# Reshaping a minibinder against anti-sigma F factor antagonist

The target is the anti-sigma F factor antagonist from Kyrpidia.

Target sequence: MSLEVEAVHRSGVVVARLRGELDHHTSDAVRTKVDALLEETGSIRLLWNLSDLSFMDSSGLGVLLGRYRRISQGGGKMACCGLTAPVRKLLELSGVLRIVPVYEDESSGIAALREA

Starting binder: SRRRLRRLRARFEAFLRYFLENDNFSEPYFERYLKYFFEEFREERERARRSRRGGRRRRRAEEN

In silico complex, binder last:
């Protein structure tokens, strides 16, 4: 199981791009990388680009929701973009999409987060 | 059933709110809850699916 994670700071938004599988084996690396960039930049806006994420389980959801708590407590906003079918199904079944907005792509997600 | 699924989702939303409002509630502990929630939700959804398939099959046979 493998995961590639890229975290960048664009236009006041931290963008975390995930490729592969987000599960118990890969969650710590994502948590560490995203938290480091959030700390370094002080950003209160986080966008997850999941367009190349083929799998997510409860550990991955924990990573997302843990960052959601951190961002929300700081007065910020978190969103996702580019959901694949299996990931969308997971987020829909859990009801998470009621609180975490989803956009089609990075551009629309960044724009929405800057307006918030 | 759909009623049970709605109740499970409502319980998750309440638990998530509690997690969001309480810093003392650790991420690893929350992840354990998420695992149990998904197991329970999956079981209830499978139960509902079997019931719908059985009911639809029976109704179609009676109609035909």
């Amino acid at each position: 199981m493998s995961l590639e994670v890229e975290a960048v700071h664009r236009s006041g938004v931290v963008v975390a791009r995930l490729r592969g599988e987000l599960d118990h084996h890969t969650s710590d690396a994502v948590r560490t990388k995203v938290d480091a960039l959030l700390e370094e930049t002080g950003s209160i806006r986080l966008l997850w680009n999941l367009s190349d994420l083929s799998f997510m389980d409860s550990s991955g959801l924990g990573v997302l929701l843990g960052r959601y708590r951190r961002i929300s407590q700081g007065g910020g906003k978190m969103a996702c973009c580019g959901l694949t079918a299996p990931v969308r199904k997971l987020l829909e079944l859990s009801g998470v999409l009621r609180i975490v907005p989803v956009y089609e792509d990075e551009s629309s997600g960044i724009a929405a987060l800057r307006e918030a | 059933s759909r009623r049970r699924l709605r109740r499970l989702r409502a319980r998750f939303e309440a638990f998530l709110r509690y997690f969001l409002e309480n810093d003392n509630f650790s991420e690893p502990y929350f992840e354990r809850y998420l695992k149990y929630f998904f197991e329970e939700f999956r079981e209830e959804r499978e139960r509902a699916r079997r019931s719908r398939r059985g009911g639809r099959r029976r109704r179609r046979a009676e109609e035909n």

Every structure and outcome here comes from computational prediction, with no binding measured in the laboratory.

## Round 1: L16Y/E27Q

The starting binder, our initial template, receives L16Y/E27Q, and predicted affinity falls sharply. Beforehand, L16 in binder helix 1 rests against target L65, while E27 in helix 2 forms salt bridges with target R31 and R67. The variant has no reliable placement. Tyrosine may crowd a hydrophobic contact and glutamine gives up the charge pairing, so either swap could be responsible.

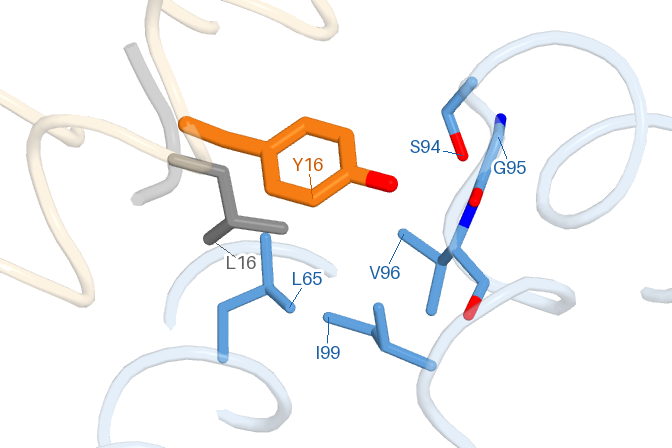
L16Y, with the old side chain gray, the new one orange and target L65, S94, G95, V96 and I99 blue. Only one of the repeated predictions is pictured each time, with dashes for its possible hydrogen bonds; only those that persist from model to model count as bonds in the text.

## Round 2: K35Q

With K35Q, the design ranks about the same, and the template stays. Lysine and glutamine alike only graze target S58 from helix 2, which suggests that the charge here contributes little.

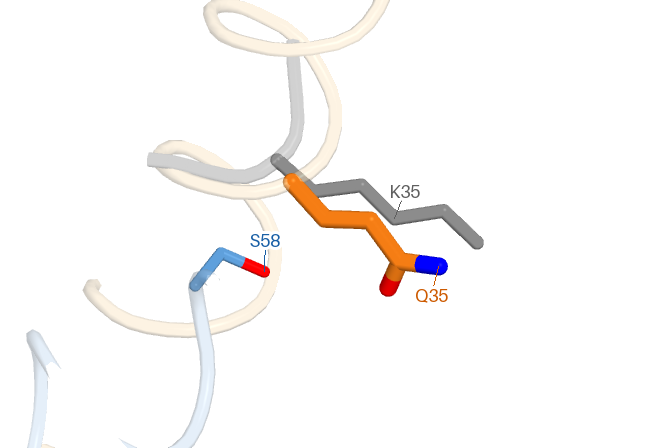
K35Q beside target S58.

## Round 3: F25L

F25L leaves predicted affinity essentially unchanged and is not kept. This binder loop residue hydrogen bonds to target R69 through its backbone, and leucine preserves that bond. The aromatic ring appears dispensable.

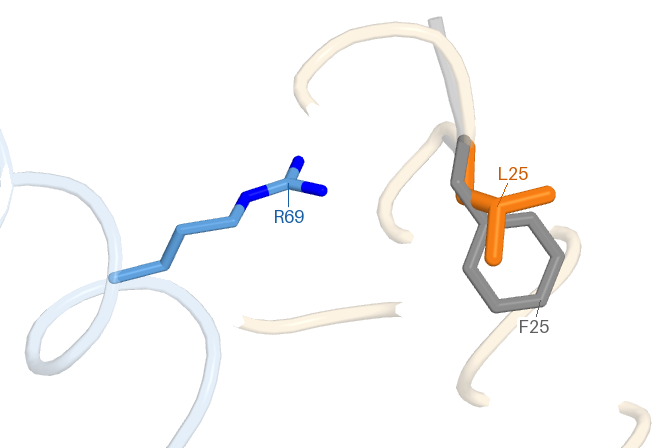
F25L beside target R69.

## Round 4: F12V

After F12V, predicted affinity rises sharply. Valine in helix 1 lies against target S94, just as phenylalanine does, but contacts shift around it. Binder R9 trades an unfavorable proximity to target R98 for a salt bridge with target E92, binder L16 reaches target V96, and binder F37 meets target L93. The backbone of binder L20 loses its hydrogen bond to target Q73.

The smaller side chain plausibly lets the helices settle more comfortably against the target. This variant becomes the template.

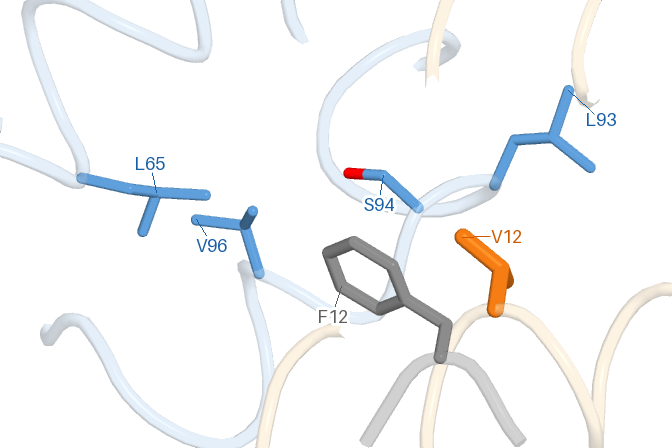
F12V among target L65, L93, S94 and V96.

## Round 5: N22L/F25L/E31P/L34F

The combination N22L/F25L/E31P/L34F ranks far worse and is dropped. In the template, the loop backbone at N22 and F25 bonds to target R69. In helix 2, E31 pairs with target R31, and L34 sits against target S58 and L61.

No dependable complex emerges for the variant. Proline is a reasonable suspect, since it removes a salt bridge and tends to disrupt helices, but the swaps cannot be separated here.

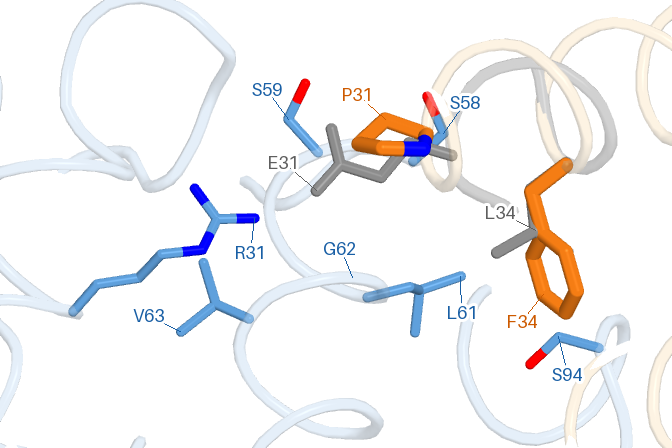
E31P/L34F, laid onto the template's pose, with target R31, S58, S59, L61, G62, V63 and S94.

## Round 6: F19T/K35L

Predicted affinity falls steeply with F19T/K35L, so the template stands. Its F19, in helix 1, covers target L65, G66 and R69, whereas its K35 only brushes target S58. The variant's position is uncertain. Losing the broad aromatic face seems the likelier cause, as position 35 tolerates glutamine in round 2.

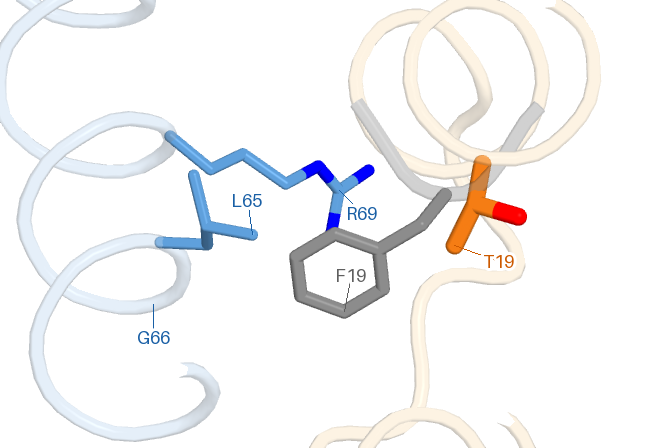
F19T facing target L65, G66 and R69.

## Round 7: L16K/D23E

L16K/D23E ranks much worse and is set aside. Template L16 nestles among target L65, V96 and I99, and loop residue D23 hydrogen bonds to target Q73. The variant cannot be placed with confidence. Burying lysine's charge among hydrophobic groups is probably costly, though the longer acid at 23 may contribute.

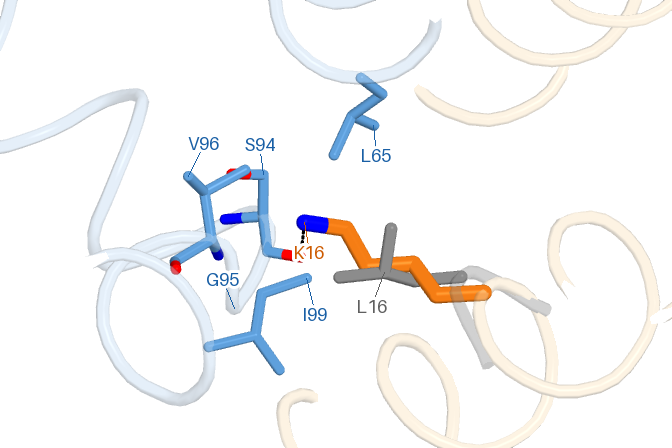
L16K among target L65, S94, G95, V96 and I99.

## Round 8: L16I/R42L

With L16I/R42L, predicted affinity rises, and both swaps enter the template. Binder I16 keeps the contact with target L65 but not those with V96 and I99. In helix 2, L42 skims target L93, where arginine has no lasting partner.

Elsewhere, binder R45 gains contact with target L93, binder V12 loses target S94, and binder D23 now rests against target Q73 without a hydrogen bond. These mixed changes do not clearly explain the gain, and neither swap can claim it alone.

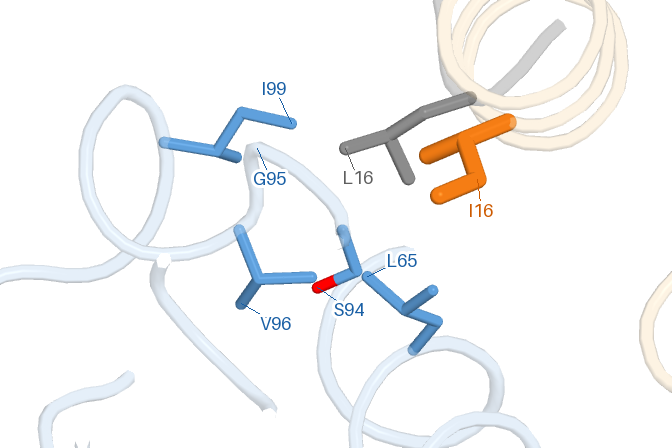
L16I among target L65, S94, G95, V96 and I99.

## Round 9: D23P

The swap D23P ranks about level with the template and is not adopted. Aspartate lies against target Q73, while proline makes only glancing contact with target R69 and Q73. This loop position apparently does not need an acid.

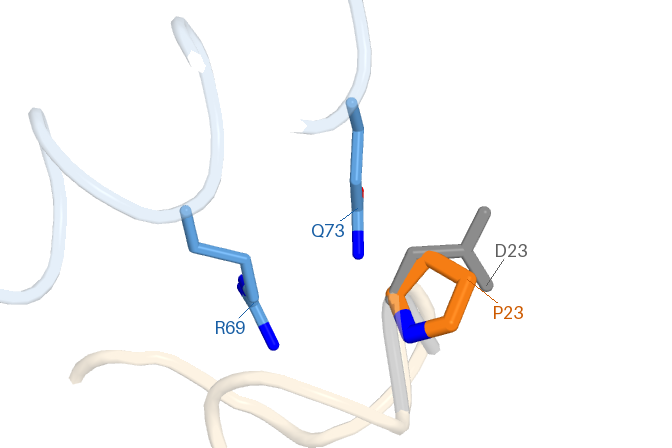
D23P near target R69 and Q73.

## Round 10: R9Q

Predicted affinity holds steady with R9Q, leaving the template as it is. From helix 1, R9 hydrogen bonds to the backbone of target E92 and L93 but sits near the positive target R98. Glutamine keeps the bond to L93 and avoids the like charge, while binder E13 gains contact with target G95. Reduced repulsion may offset the lost interactions.

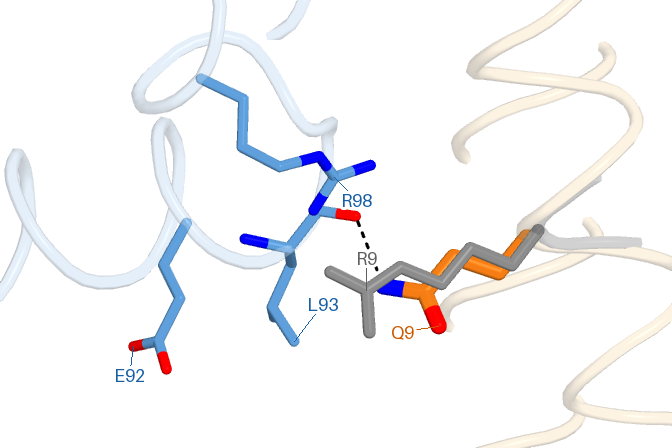
R9Q near target E92, L93 and R98.

## Round 11: I16Y/F25Y

I16Y/F25Y brings a large fall in predicted affinity and is discarded. Template I16 contacts target L65, and the F25 backbone bonds to target R69; the variant finds no convincing arrangement. As in round 1, tyrosine may be too bulky or polar for position 16, although neither round tests it alone.

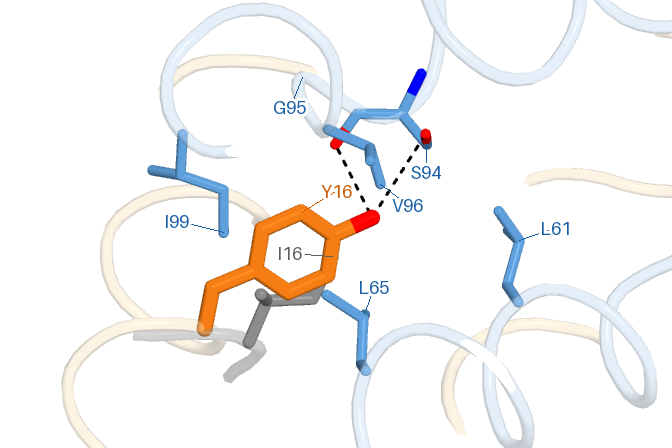
I16Y among target L61, L65, S94, G95, V96 and I99.

## Round 12: F19K/F41D

Carrying F19K/F41D, the design ranks far worse, and the template is retained. Binder F19 normally lies across target L65, G66 and R69, and F41 in helix 2 meets target L93. Both hydrophobic rings give way to charged groups, which probably explains why no reliable complex is predicted. Lysine could also repel target R69.

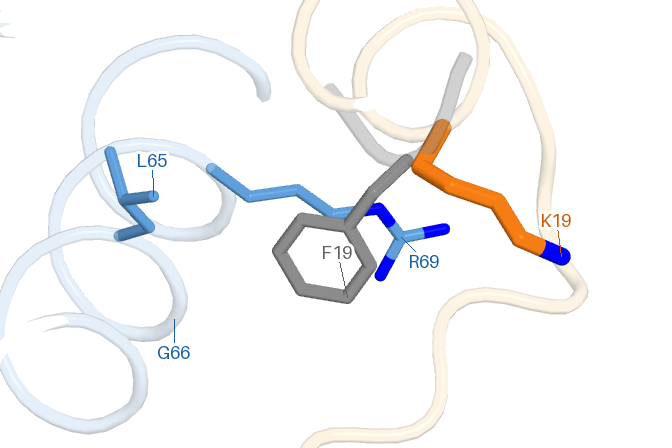
F19K facing target L65, G66 and R69.

## Round 13: L20K/E39S

Under L20K/E39S, predicted affinity falls heavily, and neither swap is kept. Template L20 in helix 1 fits against target Y68, R69 and I99, while E39 in helix 2 scarcely reaches target S58. The variant's placement is unresolved. The likelier problem is lysine, which brings positive charge into a largely nonpolar contact beside an arginine.

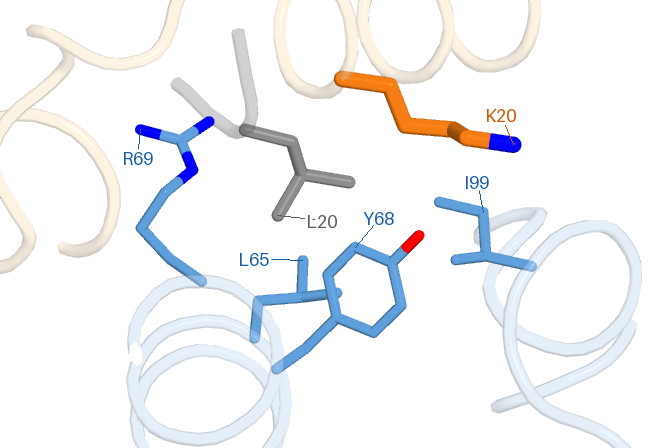
L20K among target L65, Y68, R69 and I99.

## Round 14: R9Q/E31D/F38M/R58P

Together, R9Q/E31D/F38M/R58P rank better and form the new template. Binder Q9 again bonds to the backbone of target L93. The shorter D31 retains the salt bridge to target R31 but releases target G62. In helix 2, M38 keeps target L61 and S94, gives up L90 and L93, and adds S58. Binder loop position 58 has no persistent contact before or after.

Binder V12 also regains target S94. Flexible methionine may fit this surface better than a rigid ring, but only R9Q has been tried alone, without effect, so the gain belongs to the set.

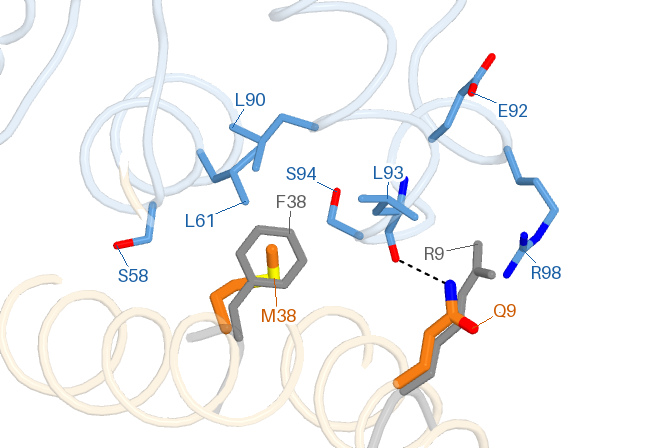
F38M/R9Q with target S58, L61, L90, E92, L93, S94 and R98.

## Round 15: F19A/E62D

For F19A/E62D, predicted affinity falls a long way, so the template stays. Binder A19 hardly reaches target R69, losing phenylalanine's contacts with target L65 and G66 and the backbone bond to R69. Binder D23 also loses target Q73. Since binder loop position 62 has no stable partner with either acid, the missing ring is the probable cause, consistent with rounds 6 and 12.

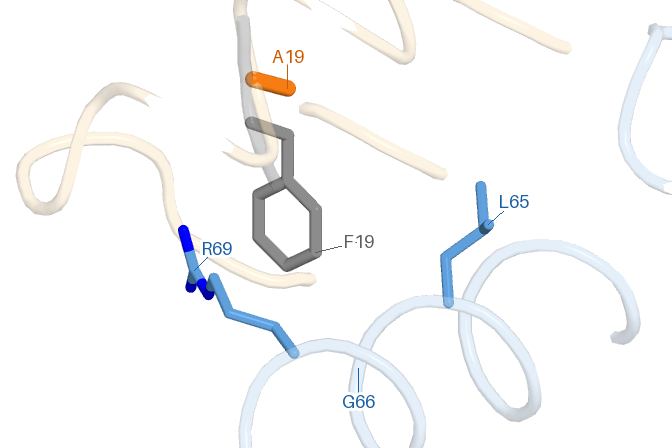
F19A facing target L65, G66 and R69.

## Round 16: Q9N/F30R

The pair Q9N/F30R ranks much worse and is not carried forward. In the template, Q9 bonds to the backbone of target L93, and F30 in helix 2 leans on target L65. The variant yields no trustworthy pose. Asparagine may be too short for the bond, and arginine puts a charge against a hydrophobic surface; either could matter.

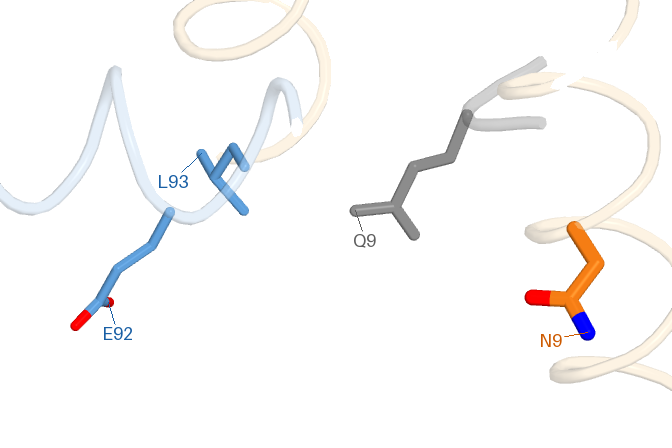
Q9N, laid onto the template's pose, near target E92 and L93.

## Round 17: N22S

N22S makes little difference to predicted affinity, and the template is unchanged. Binder N22 bonds to target R69 through its backbone. Serine hydrogen bonds to R69 and directs its backbone to target Q73. Meanwhile, binder D23 loses target Q73 and binder E27 gains target G66. The loop seems to allow alternative arrangements of similar value.

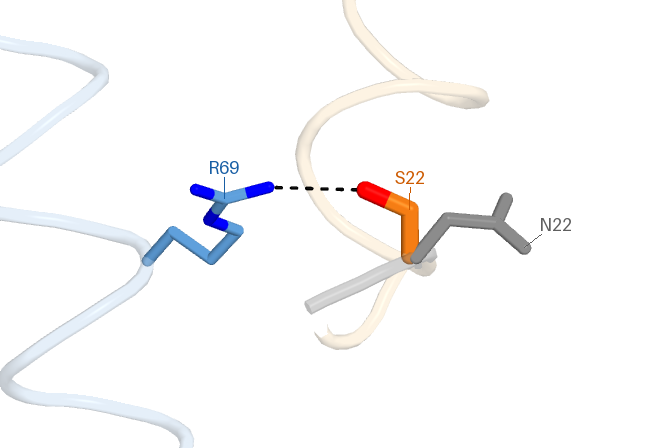
N22S beside target R69.

## The resulting design

The best design is the template from round 14. It carries R9Q/F12V/L16I/E31D/F38M/R42L/R58P, ranks far better than the start and has a confidently predicted interface.

Final binder: SRRRLRRLQARVEAFIRYFLENDNFSEPYFDRYLKYFMEEFLEERERARRSRRGGRRPRRAEEN

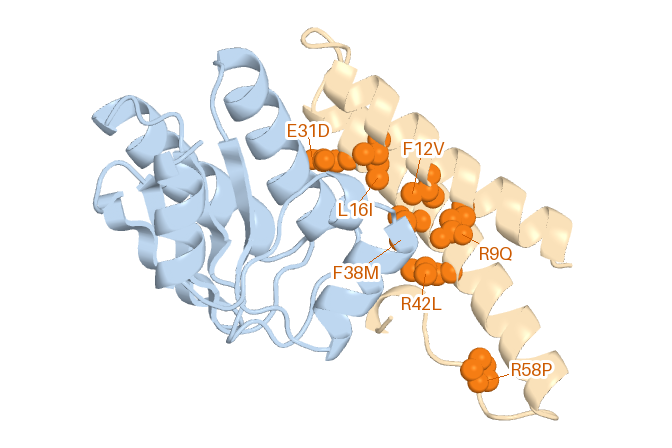
The whole final complex, with the target pale blue, the binder pale orange and side chains that differ from the start as orange spheres.

## What this target wants from a binder

The predictions favor hydrophobic cover over target L65, supplied by an aliphatic residue at binder position 16, phenylalanines at 19 and 30, and leucine at 20. Binder L34, M38 and F41 extend that cover toward target L61, L93 and S94. At binder position 12, compact valine is preferred to phenylalanine, the only gain traced to a single swap.

Around this core, the favored design places acids at 27 and 31 opposite target R31, with E27 also reaching target R67, and pairs binder E13 with target R98. Position 9 accepts glutamine or arginine as a donor to the target backbone. The binder loop holds target R69 mainly through its backbone and tolerates the individual swaps tried at 22, 23 and 25.

The predictions argue against charged residues in the hydrophobic core, tyrosine at 16, loss of the ring at 19 and proline within helix 2, though each warning is inferred from swaps made in combination.